Researcher: The target is a regulatory LuxR family protein from Actinomycetes, possibly a single domain of it, with this sequence: MTEREREVLSLIARGLSNKEICDHLHVGHGTVKTHIGHLLAKLHARDRAQLVIAAYESNLVQPRRRFGTLPAE

The starting binder is a nanobody: QVQLVESGGGLVQAGGSLRLSCTASGYTFGISLMAWYRQAPGKERELVAAILDDGRTGYADSVKGRFTISRDNTKNTVSLQMDSLKPEDTAVYYCNAIRSSSDGEDDKQFWGQGTQVTVSS

Structure prediction before any mutation:
Amino acid sequence: MTEREREVLSLIARGLSNKEICDHLHVGHGTVKTHIGHLLAKLHARDRAQLVIAAYESNLVQPRRRFGTLPAE
Amino acid sequence: QVQLVESGGGLVQAGGSLRLSCTASGYTFGISLMAWYRQAPGKERELVAAILDDGRTGYADSVKGRFTISRDNTKNTVSLQMDSLKPEDTAVYYCNAIRSSSDGEDDKQFWGQGTQVTVSS
Repeated sequence: MTEREREVLSLIARGLSNKEICDHLHVGHGTVKTHIGHLLAKLHARDRAQLVIAAYESNLVQPRRRFGTLPAE
Repeated sequence: QVQLVESGGGLVQAGGSLRLSCTASGYTFGISLMAWYRQAPGKERELVAAILDDGRTGYADSVKGRFTISRDNTKNTVSLQMDSLKPEDTAVYYCNAIRSSSDGEDDKQFWGQGTQVTVSS
């Protein structure tokens, strides 16, 4: 999982919409949709709701914790 | 259109308990996740707890063991039992619901108005 994908996942877990994610990262809707598609595949999630749960079940997105062993891209 | 109505917030002493409730109404077909978020002044909004329609749950580390999320799919109601409250739990708590989309289009998220929880020491 890339650093940008981790950023998108953290914003999803914080409840940001796709538009809010675009604004936060200064990227277009197509880019955000592509990142979400990659997250769905990598985390075996069927939809955004499952991404939220997967983020917290795996401790990928916590206020004081990151998945620090993931490769940087 | 989905409407979320929260209740149960208020002022409580540290160590006390509160129970938040949120009911979804309107077109509730396809709501897969219901969740509680919170935001304290000067801080970013953070997830407190979430529950899927199949019963899977997620909790922020800061509330594990103290908060319990539950869901009644028949009534489209999510509840958050908050025990052993601390001053740092003081925030506006927001109910959130996500309608699933299988095609990767824009998510449909719905938010309540928020309910204040204040924990005094």

Where do the two meet?

Modeller: Every structure and binding effect here comes from prediction, not measurement. Numbering runs sequentially along each chain, without an antibody scheme. The site is mostly helical. Target A49, V52, I53 and Y56 form a hydrophobic surface facing binder L33, L47 and L52. The nanobody's framework lies against the target from A13 to G15, with binder E44 forming a salt bridge to target R14. CDR3 reaches toward target K33, D47 and R48.

Researcher: The first step is I98->V in CDR3. What is your best estimate: does it strengthen, weaken or preserve binding?

Modeller: It weakens it, by this estimate. Binder I98 rests against target R48 and A49, whereas valine, one carbon shorter, keeps no steady contact. Elsewhere, binder S100 trades its hydrogen bond to target D47 for one to the A49 backbone, binder D106 picks up target N18, and binder R56 loses target I53 and E57. Isoleucine's extra reach probably matters, and I98 stays.

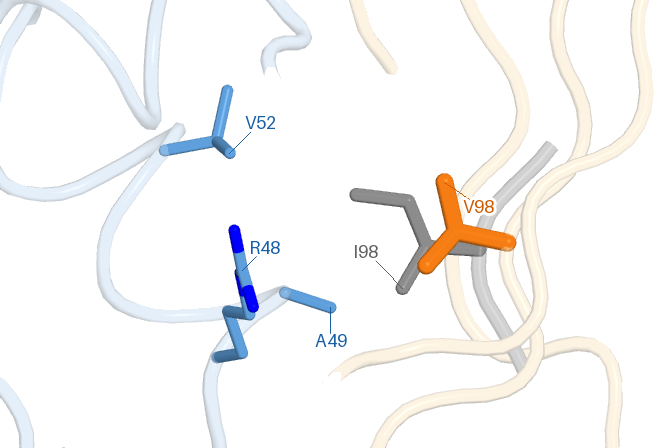
I98->V beside target R48, A49 and V52, with the old side chain gray, the new one orange and the target's residues blue. Each close-up shows one of several predicted models, with close polar atoms joined by dashes; the text follows the consensus of the predictions, so the two can differ.

Researcher: How should S101->R, also in CDR3, rank against the best design so far?

Modeller: Level with it, as predicted. Serine and arginine both merely graze target D47, so the new positive charge finds no salt bridge. Binder D106 gains a hydrogen bond to the target's N18 backbone, without evident benefit. The mutation is not kept.

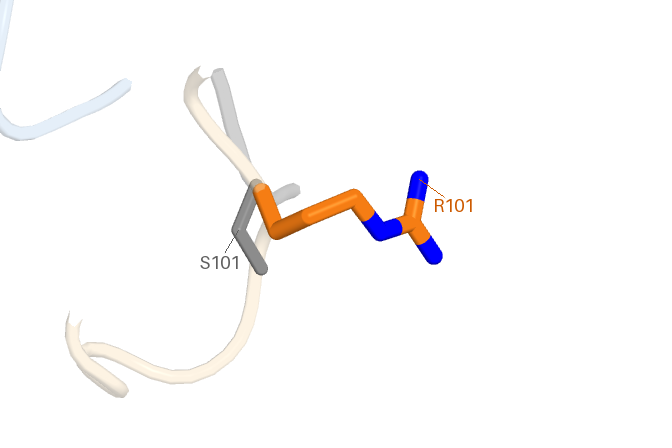
S101->R, with no target residue near enough to be drawn.

Researcher: Is the T57->V variant, in CDR2, a weaker or stronger partner?

Modeller: Apparently neither, in the model. Threonine brushes target I53 and E57, and valine brushes only I53. Exchanging a hydroxyl for a methyl probably matters little at the edge of the interface. T57 remains.

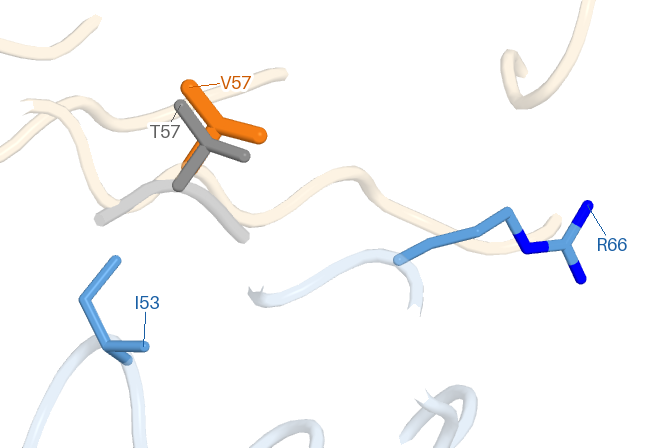
T57->V with target I53 and R66.

Researcher: Rate I51->L, in CDR2, as positive, negative or null for affinity.

Modeller: Most likely null, the prediction says. Isoleucine has only a faint contact with target I53, and leucine has no steady one. Binder L33 and R56 also lose I53, and R56 loses its salt bridge to target E57, while binder D106 gains contact with target N18. The contacts don't explain why these shifts cost nothing overall. I51 stays.

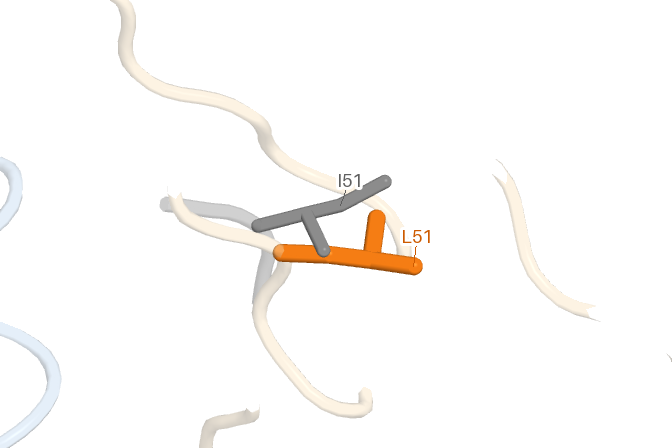
I51->L, shown without target residues because none is close enough.

Researcher: Would you expect R56->K, in CDR2, to strengthen, weaken or preserve binding?

Modeller: I would expect it to preserve binding. Lysine does what arginine does here, laying its aliphatic stem against target I53 and pairing its charge with target E57. Either long, positive side chain seems to serve, and the starting design is still the best so far.

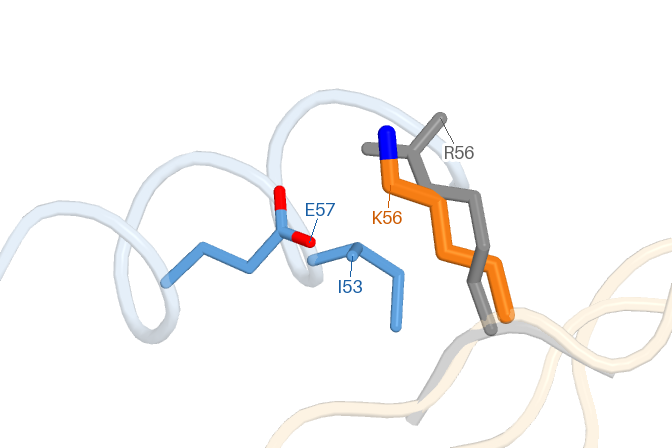
R56->K with target I53 and E57.

Researcher: Where does S32->R, in CDR1, rank against that design?

Modeller: Above it, by prediction. Serine hardly reaches target D47 and A49, while arginine is long enough to form a salt bridge with D47. It also comes near the like charge of target R46, and binder R56 loses contact with target I53, but the new ion pair appears to outweigh both. R32 is carried forward.

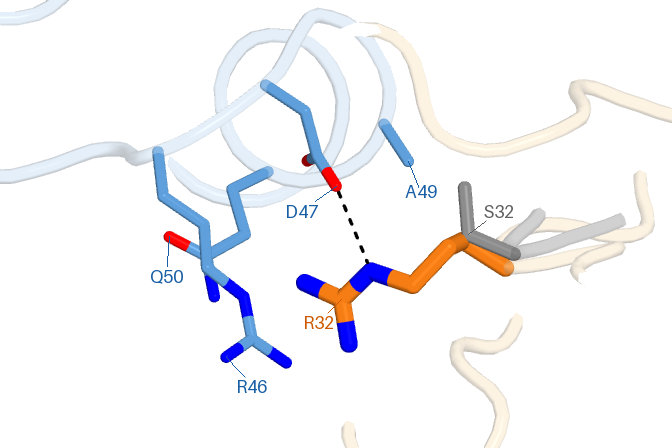
S32->R among target R46, D47, A49 and Q50.

Researcher: The next step combines E105->Y and Q109->W in CDR3. Is that variant a weaker or stronger partner?

Modeller: Weaker, it appears from the model. In the best design so far, binder E105 only skims target K33, and binder Q109 skims target G15, L16 and R48. Y105 lies against target N18, H29 and K33, and W109 covers target G15, L16, S17 and R48. However, binder I98 loses its contact with target R48. The bulky rings may disturb how the loop sits, though neither can be blamed individually. More contact need not mean a better fit, and both are dropped.

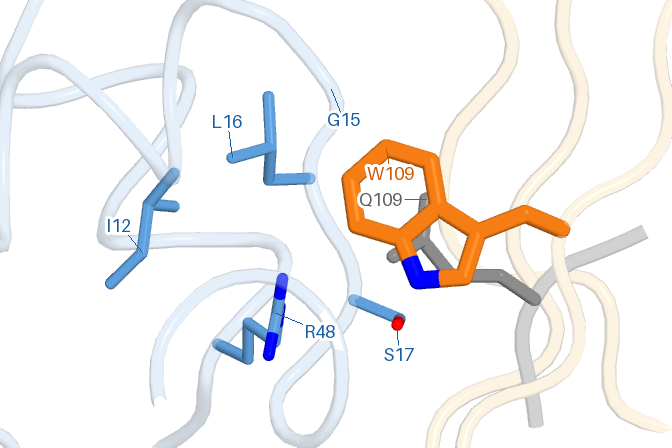
Q109->W with target I12, G15, L16, S17 and R48.

Researcher: Is Y59->S, in CDR2, positive, negative or null for affinity?

Modeller: Null, most likely, as computed. Tyrosine and serine each make only glancing contact with target Y56, which suggests that the ring contributes little to the interface. Removing it brings no gain either, so Y59 stays.

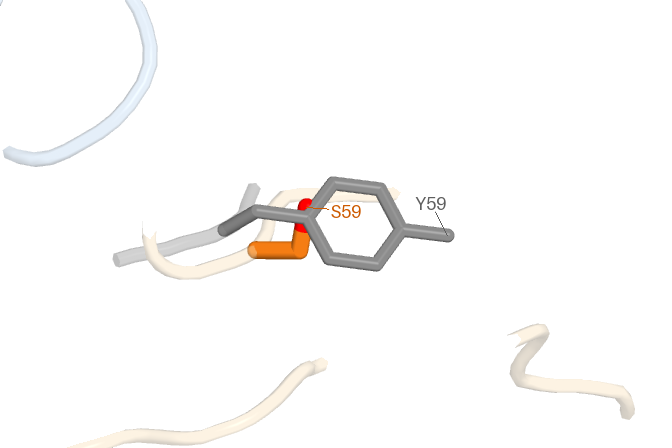
Y59->S, with no target residue lying close enough to appear.

Researcher: What is your estimate for E105->L alone: stronger, weaker or unchanged binding?

Modeller: Stronger, by this estimate. Glutamate has only its marginal contact with target K33. Leucine settles against target I36, its backbone hydrogen-bonds to target N18, and neighbouring binder D106 gains contact with K33. A nonpolar side chain plausibly suits the I36 surface better than a carboxylate, which is costly to strip of water. L105 joins R32 in the best design so far.

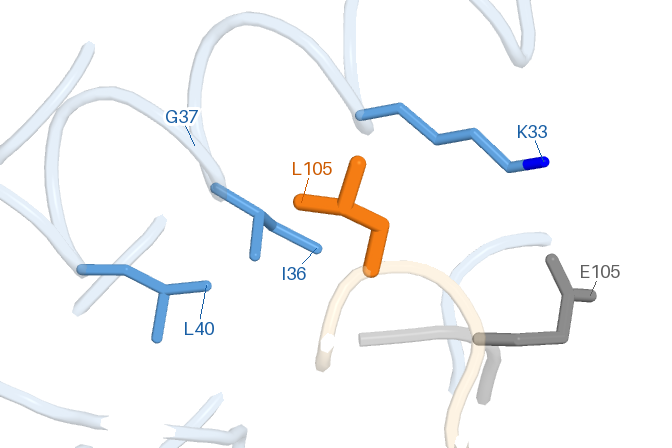
E105->L with target K33, I36, G37 and L40, the old binder laid onto the new pose.

Researcher: How should G58->V in CDR2, together with G104->Q in CDR3, rank against that design?

Modeller: Above it, in the prediction. G58 has no side chain and scarcely meets target I53, whereas valine nestles against target I53, Y56 and E57. G104 lightly touches target I36, L40 and R46 through R48, and glutamine lightly touches just L40 and R46. Elsewhere, binder D103 gains a salt bridge to target K33, while binder L47 loses target V52 and binder S100 loses target D47. Valine's packing is an attractive explanation, but glutamine could also reshape CDR3, so the credit belongs to the pair. Both are kept.

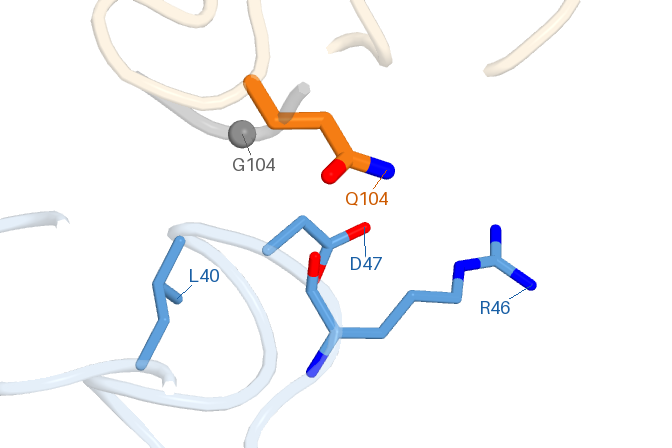
G104->Q with target L40, R46 and D47.

Researcher: Does R32->Q make a weaker or stronger partner?

Modeller: A far weaker one, according to the model. Glutamine still hydrogen-bonds to target D47 and removes the repulsion from target R46, but the salt bridge is gone. An unfavorable approach of binder D107 to D47 also disappears, without rescuing the variant. I infer that position 32 needs the positive charge, since a neutral hydrogen bond is a poor substitute. R32 stays.

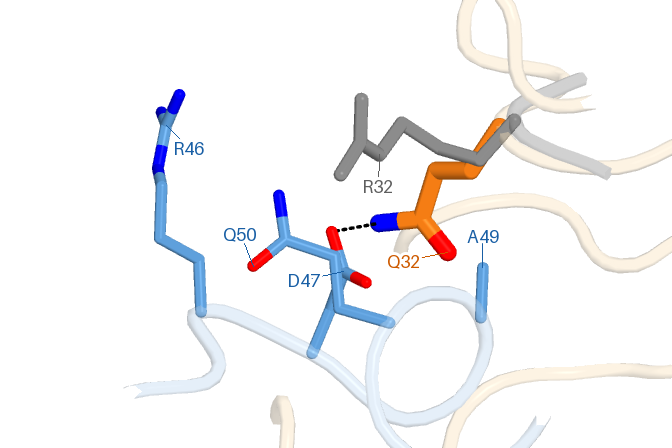
R32->Q among target R46, D47, A49 and Q50.

Researcher: How do you rate L105->N for affinity: positive, negative or null?

Modeller: Most likely negative, as predicted. Asparagine keeps the backbone hydrogen bond to target N18 and the contacts that leucine now makes with target K33 and I36. It even adds a hydrogen bond to the K33 backbone. The two side chains are similar in size, so the likely cost is placing a polar amide against a hydrophobic surface. That fits leucine's advantage over glutamate too, and L105 is retained.

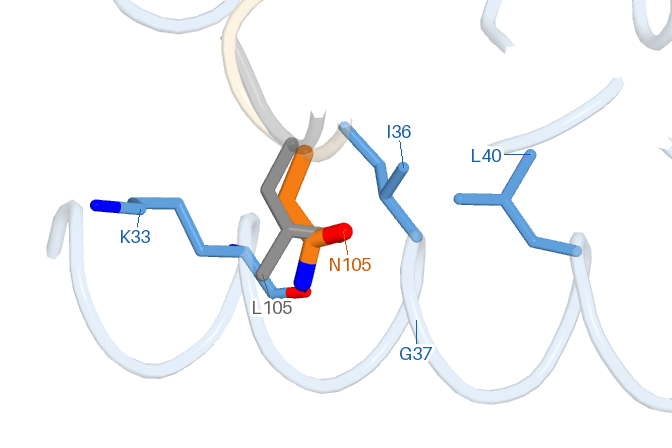
L105->N with target K33, I36, G37 and L40.

Researcher: Would R32->S combined with L52->A, in CDR2, strengthen, weaken or preserve binding?

Modeller: The estimate is that they weaken it. Serine gives up the salt bridge to target D47 and only brushes D47 and A49. Alanine keeps leucine's contact with target I53 but no longer reaches A49. There are gains elsewhere: binder R56 and S100 hydrogen-bond to target Q50 and D47, respectively, and binder D106 touches target K33. The result agrees with the earlier evidence for arginine at 32, but it doesn't isolate the effect of shortening L52. Neither mutation is kept.

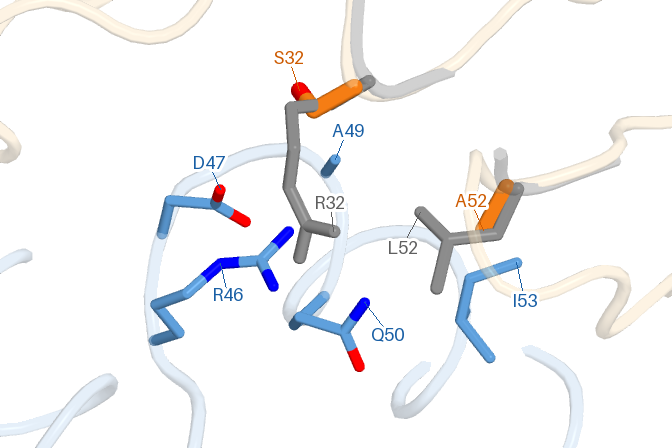
R32->S and L52->A with target R46, D47, A49, Q50 and I53.

Researcher: Where should Q109->K rank against the best design so far?

Modeller: Far below it, by prediction. In this design, glutamine hydrogen-bonds to the backbone of target G15 and L16. Lysine keeps those bonds and adds contact with target S17 and R48, but it puts a positive charge next to R48. Repulsion is the likely cause, and Q109 remains.

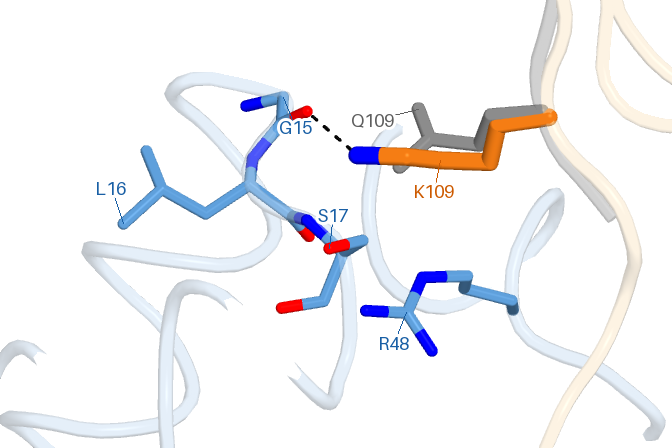
Q109->K with target G15, L16, S17 and R48.

Researcher: Is the S100->R variant, in CDR3, a weaker or stronger partner?

Modeller: Apparently neither, as modelled. Serine by now only grazes target D47, and arginine makes no lasting target contact. Binder R45 also loses a hydrogen bond to the target's G15 backbone. As at position 101, an arginine near D47 seems to gain nothing without actually pairing with it. S100 stays.

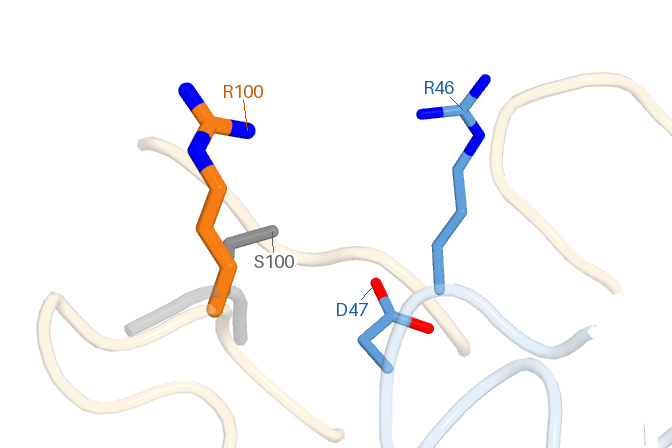
S100->R with target R46 and D47.

Researcher: Rate L33->Y in CDR1, together with D103->R in CDR3, for affinity.

Modeller: Most likely strongly negative, the prediction says. Tyrosine meets the same target residues as leucine, A49, V52 and I53, but neighbouring binder L52 loses A49, perhaps through crowding. Reversing the charge at 103 removes the salt bridge to target K33 and leaves arginine without a stable contact. Binder S100 regains its hydrogen bond to target D47. Either mutation could account for the loss, and both are discarded.

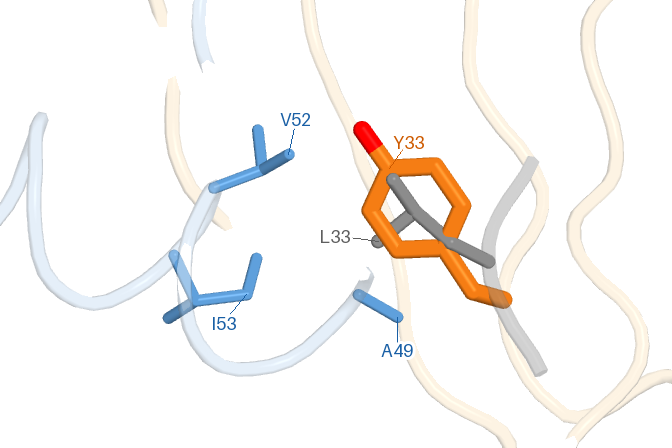
L33->Y with target A49, V52 and I53.

Researcher: Which design comes out best overall?

Modeller: The one carrying S32->R, G58->V, G104->Q and E105->L. It is predicted to bind far better than the starting design, with moderate confidence in the modelled interface. Its sequence is: QVQLVESGGGLVQAGGSLRLSCTASGYTFGIRLMAWYRQAPGKERELVAAILDDGRTVYADSVKGRFTISRDNTKNTVSLQMDSLKPEDTAVYYCNAIRSSSDQLDDKQFWGQGTQVTVSS

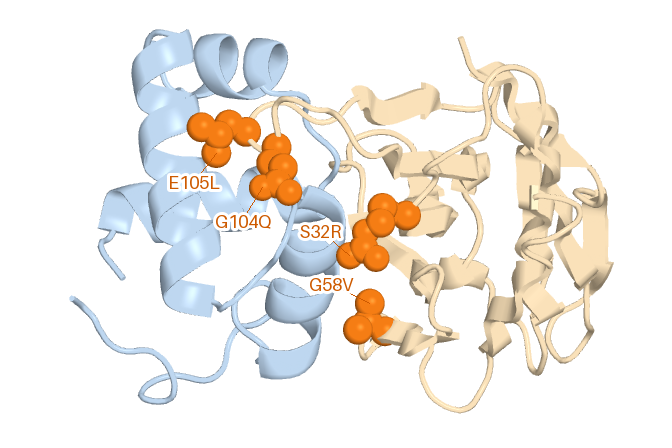
The whole final complex, with the target pale blue, the binder pale orange and the side chains that differ from the start as orange spheres.

Researcher: What does this target want from a binder?

Modeller: The predictions favor aliphatic side chains on its hydrophobic surfaces. Binder L33, L52 and V58 cover the patch around target A49 and I53, although none is tested alone. Isoleucine at 98 reaches target R48 and A49, and leucine at 105 suits target I36.

They also favor well-placed polar groups: arginine at 32 against target D47, and neutral glutamine at 109 along the target's G15 and L16 backbone. Binder D103 pairs with target K33, while the unmutated framework residues Y37, E44, R45 and W111 hold the target from A13 to G15, and L47 meets target Y56.

They disfavor removing the charge at 32, shortening 98, putting a polar residue at 105, or placing a positive charge at 109 beside target R48. Aromatic replacements lose in both combinations tried, so they deserve caution. The mutations tried at 51, 56, 57, 59, 100 and 101 make little predicted difference.